Shaping a nanobody to fit a Candida protein

A surface that mixes charged side chains, aromatic rings and loops poses an awkward chemical problem: a binder has to cover the oily parts while compensating every polar group it takes away from water. Here that surface belonged to the probable pathogenesis-related protein CaO19.2336 of Candida albicans, and the binder was a nanobody. All structures and changes in binding were predicted, not measured.

The target sequence: RVVKVEYLHLVVEVEPSTITESCLSDGIDGYSGSFYLNTTFAELMLKEHNNKRKLHQSCPLKWSSELFNYASQFAAEYSCSGILQHSGGKYGENLAFGYSPIGAIEAWYDEGEMYVYGSENVYNHFTAIVWNNTNSLGCAYKSCDTTTNLNALYIVCSYYPPGNVIGYSSQNVFPLNSKMVN

The starting nanobody: QVQLVESGGGLVQPGGSLRLSCAASGFRFDVYIMNWVRQPPGKGLEWVSGINPESDYITYADSVEGRFTIIRDNDKKMVYLQMTSLKTEDTAVYYCARELLGGGSYNLDGLAVEGQGTQVTVSS

Predicted structure:
């Protein structure tokens, strides 16, 4: 009775990278857009993504104003129905409803417990987070709280270049580095 | 192996009470929203209640609000459904389900029903 809806993003041909190459620095660059940027939320989401990526030998993500604006527009349109549908755009995308920011990242990442490294045709929310070729992140949220239901948070994270490209998982999803788990 | 084992169902008269239990193993229980769903005789699945990892976002279907209480114990990896003021229309097989997050996993039902369920029969 489990229903899984898969979304395939446009394949972007990108050269394989190695962990030993100079990674771009992480952090929040200057923001220019019409949506309010909650820097506490943005820093948390970026930090927690990059903590998970480090465990898997992927370079840190940079915050992207373009992705933030996209995610913000999409989140603003959410009906608070509890039903999640992807935006259908050109970015990688993870969605959550009813989770805290940290809780969403932990639940997305937990899908990696059953991931088979070296796989070419498996993707999920974990693979989107740790996808080595992805370098940019933007996340937004919408509070769906009512007077009777609190903590009803809708979270959208957008990724560029998009991950979860069929046939490229083994090149972009690396095993856990045991030295980094501590 | 993901396992969800429901128990606590039985035969009860209208107005009665039951407490359902769901024992979880094989996954990180404390990071998922957990739900109860039910399947009435000859009908499709119907969502009943949900509870997030922190137990600070709790939802109920209109048909059960005020009568049912969802509770979770992350240390014991258990979800409960305390049912009171039971009605004949509450007759169903009850399943616990973990909520699959993000990536459109919600999009058709968003729930992973993985156990055998527990039968609740409300009959005079």
């Amino acid at each position: 009775r489990v229903v899984k809806v898969e979304y395939l993003h446009l394949v972007v041909e990108v050269e394989p990278s190695t962990i030993t190459e100079s990674c771009l620095s992480d952090g929040i660059d200057g923001y220019s857009g019409s949506f309010y940027l909650n820097t506490t939320f943005a820093e948390l989401m970026l930090k927690e993504h990059n903590n998970k990526r480090k465990l898997h030998q992927s370079c840190p993500l940079k915050w992207s104003s373009e992705l933030f604006n996209y995610a913000s527009q999409f989140a603003a349109e959410y009906s608070c129905s509890g039903i999640l549908q992807h935006s259908g755009g050109k970015y990688g995308e993870n969605l959550a409803f009813g989770y805290s920011p940290i809780g969403a990242i932990e639940a997305w990442y937990d899908e990696g417990e059953m991931y088979v490294y070296g796989s070419e045709n498996v993707y999920n929310h974990f693979t989107a987070i740790v996808w080595n070729n992805t370098n940019s992140l933007g996340c937004a949220y919408k509070s769906c709280d009512t007077t009777t239901n609190l903590n009803a948070l809708y979270i959208v994270c957008s990724y560029y270049p998009p991950g979860n490209v069929i046939g490229y998982s083994s090149q972009n999803v690396f095993p856990l580095n045991s030295k980094m788990v501590n | 192996q993901v396992q969800l084992v429901e128990s606590g169902g039985g035969l009860v008269q209208p107005g009665g009470s039951l407490r359902l239990s769901c024992a979880a193993s094989g996954f990180r229980f404390d990071v998922y929203i957990m739900n109860w769903v039910r399947q009435p005789p000859g009908k499709g699945l119907e969502w009943v209640s949900g509870i997030n990892p922190e137990s600070d976002y709790i939802t109920y279907a209109d048909s059960v609000e005020g009568r049912f209480t969802i509770i979770r114990d992350n240390d014991k990896k258990m979800v409960y459904l305390q049912m009171t003021s039971l009605k004949t229309e509450d007759t169903a097989v009850y399943y616990c389900a973990r909520e699959l997050l993000g990536g459109g996993s919600y999009n058709l039902d968003g729930l992973a029903v993985e156990g055998q369920g527990t039968q609740v029969t409300v009959s005079s």

Residues are numbered sequentially along each chain, not by an antibody scheme. Each variant was built on and compared with the reference, the best design so far. At first this was the starting nanobody, which could not be placed reliably on the target.

With tyrosine in place of Val31 and valine in place of Leu101, the nanobody was predicted to bind less strongly. It still had no dependable pose, so no contact could explain the loss.

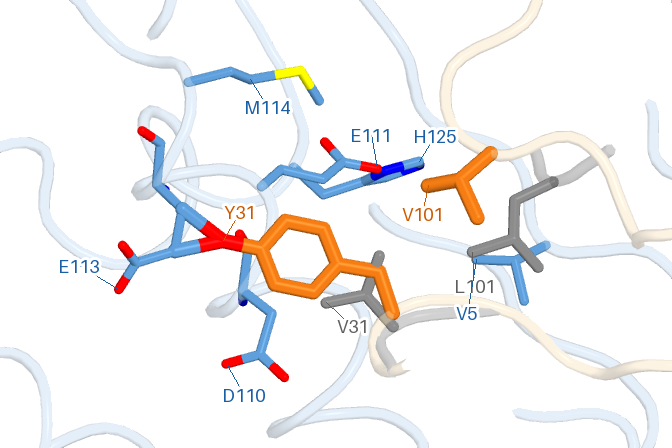
Tyrosine for Val31 and valine for Leu101 near target Asp110 and Glu111, with the old binder overlaid on the new pose, old side chains gray, new ones orange and target residues blue. The close-ups each come from a single predicted structure, whose polar contacts are dashed; the description keeps to bonds found in a majority of the models.

With serine in place of Asp30, threonine in place of Asn107 and aspartate in place of Gly110, computed affinity went down. The placement remained uncertain, and so did the cause.

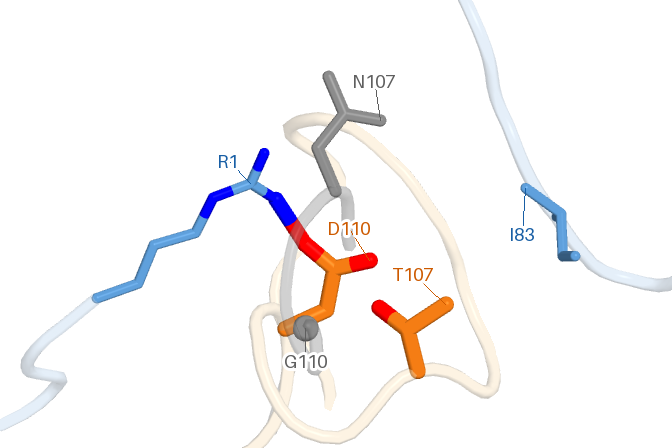
Threonine for Asn107 and aspartate for Gly110, old binder overlaid, with target Arg1 and Ile83.

Compared with the reference, a variant carrying tryptophan in place of Ser105, histidine in place of Asn107 and isoleucine in place of Ala112 showed a predicted loss of affinity. The larger side chains brought no clear pose, and the start remained the reference.

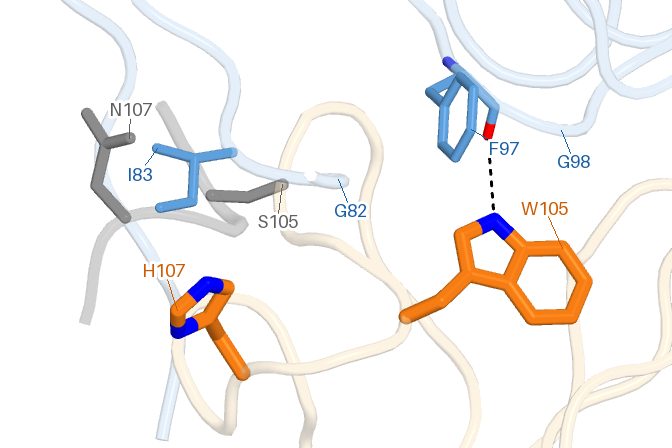
Tryptophan for Ser105 and histidine for Asn107, old binder overlaid, near target Ile83 and Phe97.

Arginine in place of Tyr32, threonine in place of Ile58 and aspartate in place of Gly110 far outperformed the reference in predicted binding. A credible pose emerged, with binder Arg32 forming a salt bridge to Asp110 on a target helix. Thr58 only grazed target Asn149, and the binder's own Asp110 made no lasting contact. The charge pair was therefore the likeliest cause, though it was not tested alone. All three swaps were carried forward.

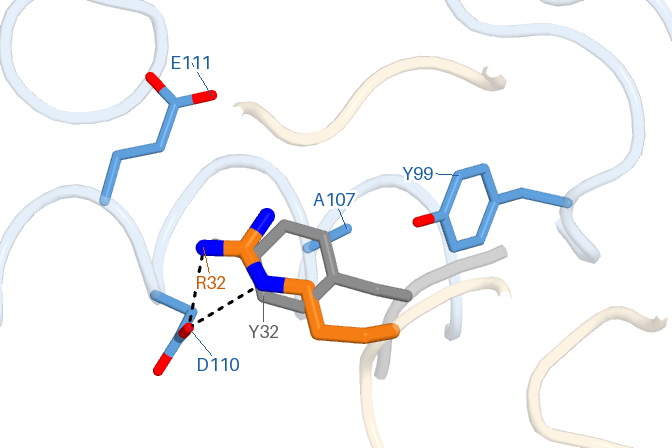
Arginine for Tyr32, with target Tyr99, Ala107, Asp110 and Glu111.

Tyrosine in place of the binder's Asp110 and glutamate in place of Leu111 left modelled binding about flat. Position 110 still had no steady partner, and position 111 still just brushed target Arg1, suggesting that both lay on the fringe. Contacts elsewhere were both gained and lost, and the reference stayed.

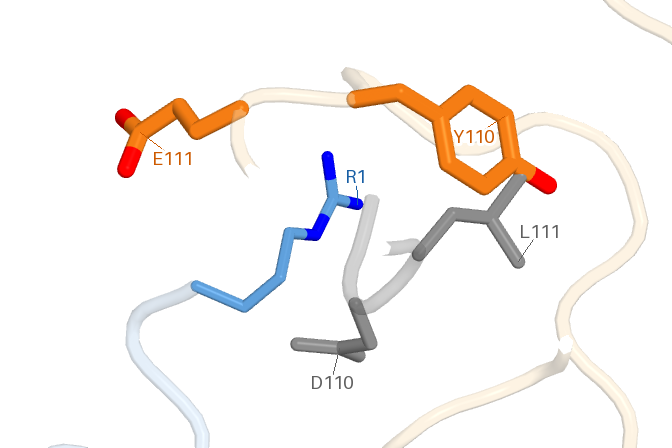
Tyrosine for binder Asp110 and glutamate for Leu111, old binder overlaid, beside target Arg1.

Alanine in place of Gly102 and phenylalanine in place of Tyr106 produced far tighter predicted binding. Both sat in the nanobody's long third binding loop. Gly102 had offered backbone hydrogen bonds to target Glu111 and His125; alanine kept the former and packed against target Ala107, Trp108 and Glu111. Phe106 stayed against target Phe97 but lost tyrosine's packing and hydrogen bond to target Gly98. Alanine's methyl group plausibly filled a small space beside the helix, although neither swap was isolated. This became the reference.

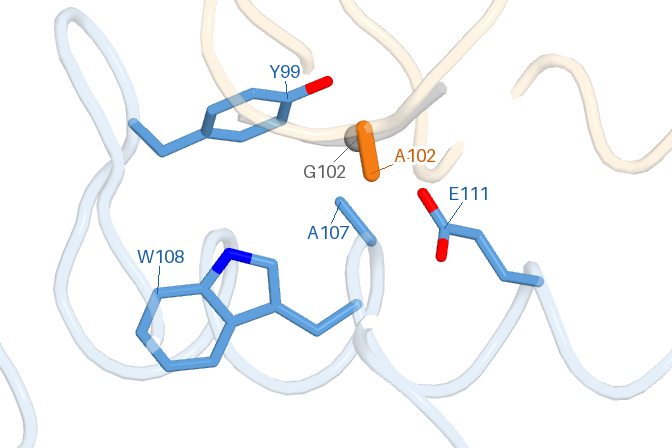
Alanine for Gly102, with target Ala107, Trp108 and Glu111.

Given phenylalanine in place of Asn52 and tyrosine in place of Gly104, the nanobody was expected to bind far less strongly. Asn52 had hydrogen-bonded to the backbone of target Gly98, while Gly104 had lain lightly against target Gly82, Phe97 and Tyr99. Now the pose itself became unreliable. Phenylalanine could not make that bond, and either ring may have crowded the interface.

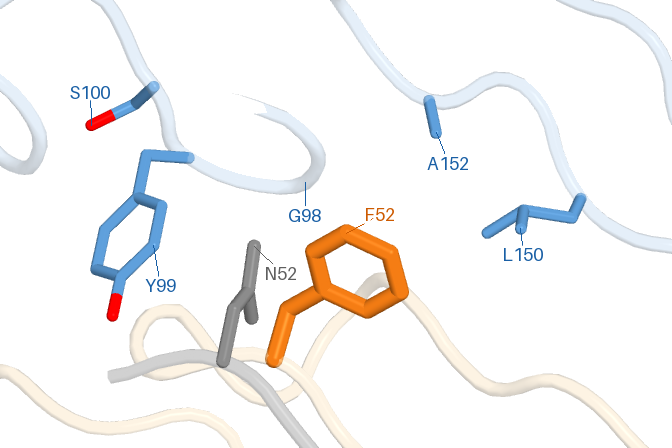
Phenylalanine for Asn52, near target Gly98, Tyr99 and Ser100.

With phenylalanine in place of Tyr57 and serines in place of Gly103 and Phe106, predicted affinity went up. Phe57, in the second binding loop, lost contact with target Asn149 but still covered target Phe97, Gly98, Asn151 and Ala152. Ser103 preserved glycine's backbone hydrogen bond with Phe97 on a target strand. Ser106 traded packing against that same residue for hydrogen bonds to the backbone of target Gly82, and binder Ile33 settled against target Gly98. A small polar residue may have suited the target's Gly82 loop better than a ring. All three swaps entered the reference.

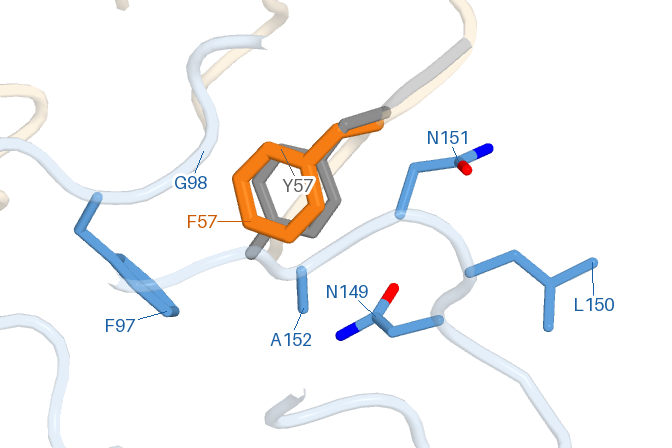
Phenylalanine for Tyr57, with target Phe97, Gly98 and Asn149 through Ala152.

Against this reference, arginine in place of Ile33 and tyrosine in place of Phe57 brought a large loss of computed affinity. Arg33 still leaned on target Tyr99 but lost isoleucine's backbone hydrogen bond to it and the contact with target Gly98. Tyr57 regained target Asn149, while binder Asn52 lost its hydrogen bond to Gly98. A long, charged side chain may have disturbed this close fit, though the tyrosine could have shared the blame.

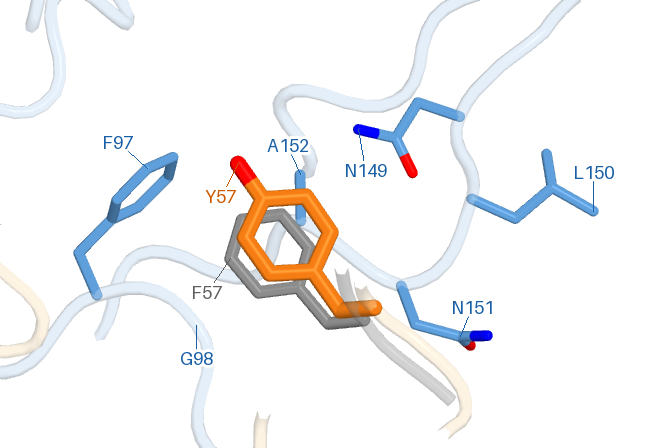
Tyrosine for Phe57, with target Phe97, Gly98, Asn149 and Asn151.

Glycine in place of Ser103, phenylalanine in place of Ser106 and serine in place of Asn107 fell far short of the reference in predicted binding. The backbone bond to target Phe97 survived, but Phe106 only skimmed that residue and gave up the bonds to target Gly82. Ser107 lost asparagine's contact with target Ile83, and binder Asp56 let go of target Asn151. Loosening the hold on both target loops probably contributed.

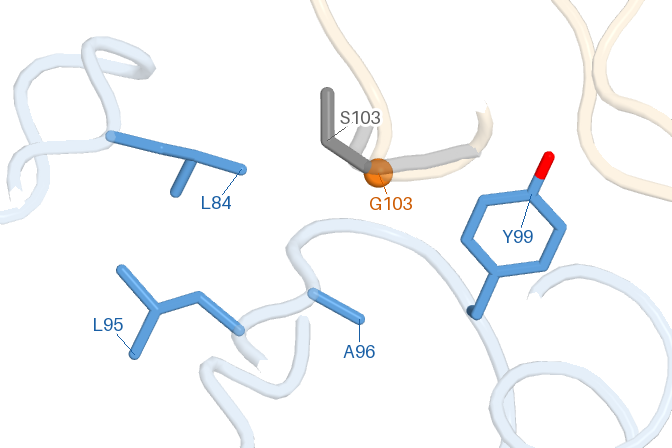
Glycine for Ser103, with target Leu84, Leu95, Ala96 and Tyr99.

Glutamine in place of Asp56 and glycine in place of Ser103 sent modelled binding down. Asp56 had rested against target Asn151 and hydrogen-bonded to it through its backbone, whereas the longer glutamine merely brushed target Asn149. Gly103 kept its backbone bond, but binder Phe57 also lost Asn151, so a poorer fit against that loop was one plausible cause.

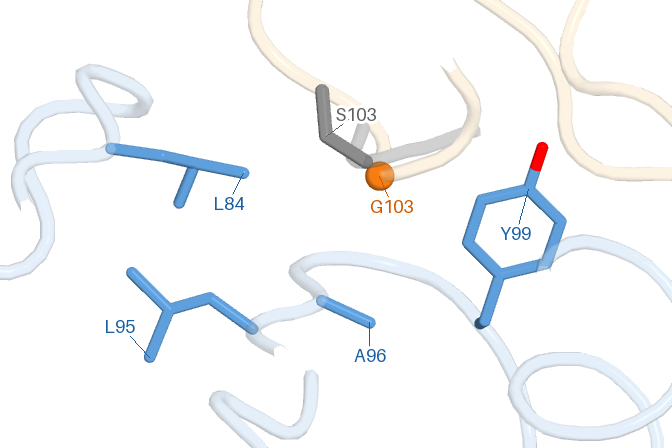
Glycine for Ser103, beside target Leu84, Leu95 and Ala96.

Tyrosine in place of Phe57, glycine in place of Ser103 and alanine in place of Ser106 probably produced looser predicted binding. Tyr57 added target Asn149, and Gly103 kept its bond with target Phe97. Ala106 retained the backbone-to-backbone bond with target Gly82 but lacked the hydroxyl for serine's additional bond. With packing also gained and lost elsewhere, the contacts gave no clear explanation, and the reference stood.

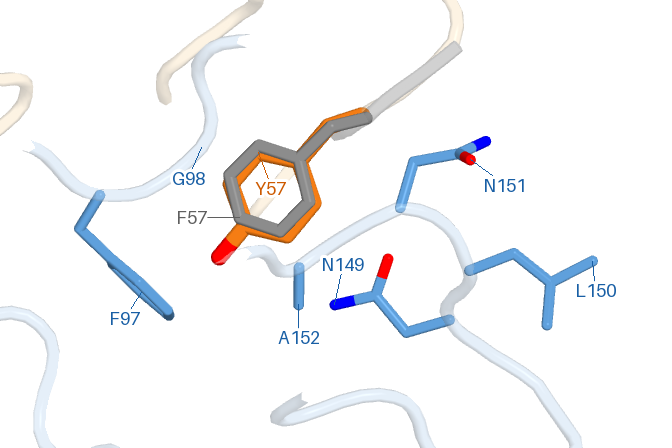
Tyrosine for Phe57, near target Phe97, Asn149 and Ala152.

With glycines in place of Ala102 and Ser103 and tyrosine in place of Ser106, the nanobody was predicted to bind far less strongly. Gly102 kept backbone bonds to target Glu111 and His125 but lost target Ala107 and Trp108. Gly103 still bonded to target Phe97, while Tyr106 abandoned target Gly82. Contacts that had accompanied earlier gains were thus undone, and the added glycines may also have made the loop floppier.

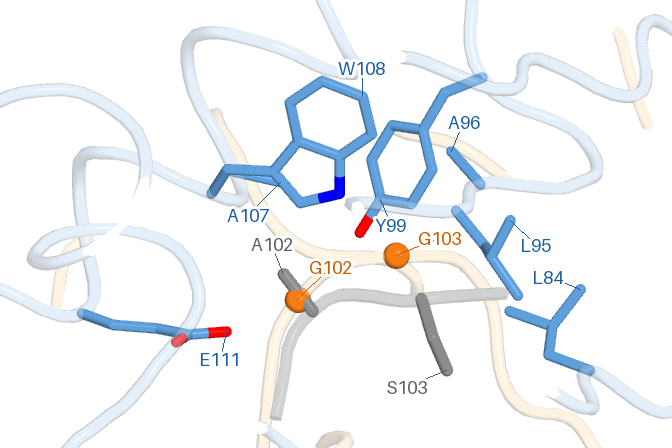
Glycines for Ala102 and Ser103, with target Leu84, Ala107, Trp108 and Glu111.

With leucines in place of Thr58 and Asn107 and valine in place of Ser103, computed affinity fell. Leu58 remained marginal, and Leu107 lay against target Gly82 and Ile83. Val103 reached target Leu84, Gln85 and His86 but lost the backbone bond with target Phe97. The pose shifted, and binder Ala102 stopped packing against target Ala107 and Trp108. The new contacts apparently did not repay those losses.

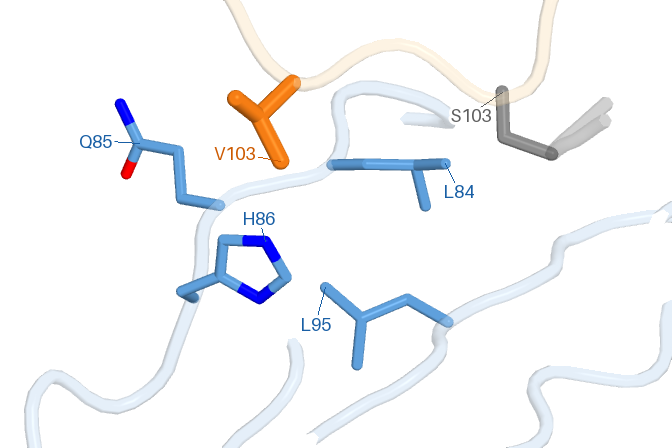
Valine for Ser103, old binder overlaid, with target Leu84, Gln85, His86 and Leu95.

Relative to the reference, a variant with tryptophan in place of Ile33 and phenylalanine in place of Ser103 showed a large predicted loss of affinity. Phe103 kept its backbone bond and reached target Leu8, Leu84 and His125. Trp33, like arginine earlier, lost target Gly98 and the backbone bond to target Tyr99. The pose moved, and binder Asp56 and Phe57 parted from target Asn151, suggesting too much bulk for the original fit.

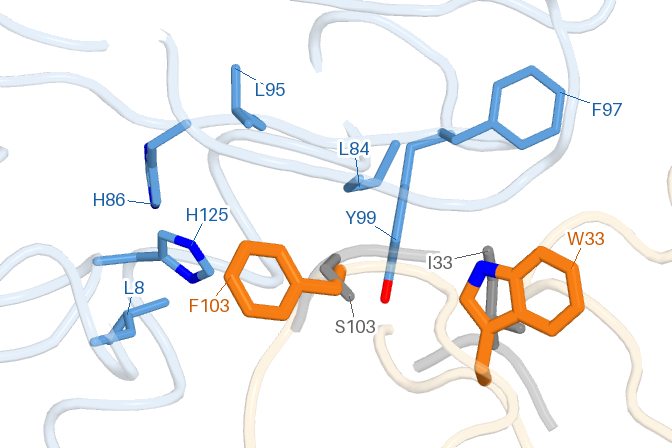
Tryptophan for Ile33 and phenylalanine for Ser103, with target Leu8, Leu84, Tyr99 and His125.

The best design overall carried Arg32, Phe57, Thr58, Ala102, Ser103, Ser106 and Asp110. It had a confidently modelled interface and was predicted to bind far better than the start.

Its sequence: QVQLVESGGGLVQPGGSLRLSCAASGFRFDVRIMNWVRQPPGKGLEWVSGINPESDFTTYADSVEGRFTIIRDNDKKMVYLQMTSLKTEDTAVYYCARELLASGSSNLDDLAVEGQGTQVTVSS

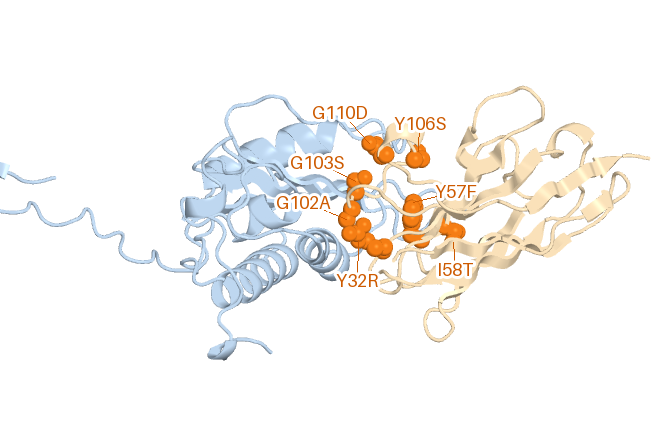
The whole final complex, with the target pale blue, the binder pale orange and side chains that differ from the start as orange spheres.

Because swaps always came in groups, the lessons for single positions are inferences. Along the target helix, the predictions favored arginines at binder positions 28 and 32 to pair with target Asp110, and a small alanine at 102 against target Ala107 and Trp108. Around target Phe97 to Tyr99, they favored the binder's aliphatic Ile33, hydrogen-bonding Asn52, aromatic Phe57 and small Ser103, its backbone paired with the strand. At the target's loops, they favored binder Asp56 against Asn151, a serine at 106 bonding to Gly82, and binder Asn107 against Ile83.

The predictions went against variants with bulkier residues at binder positions 33 or 103, rings at 52 and 104 together, or a return to glycine at 102 and 103. A salt bridge from binder Arg28 to target Glu106 appeared in several losing variants without rescuing them. Overall, they favored a binder that met target Asp110 with positive charge and used compact side chains to lie close against the target's backbone.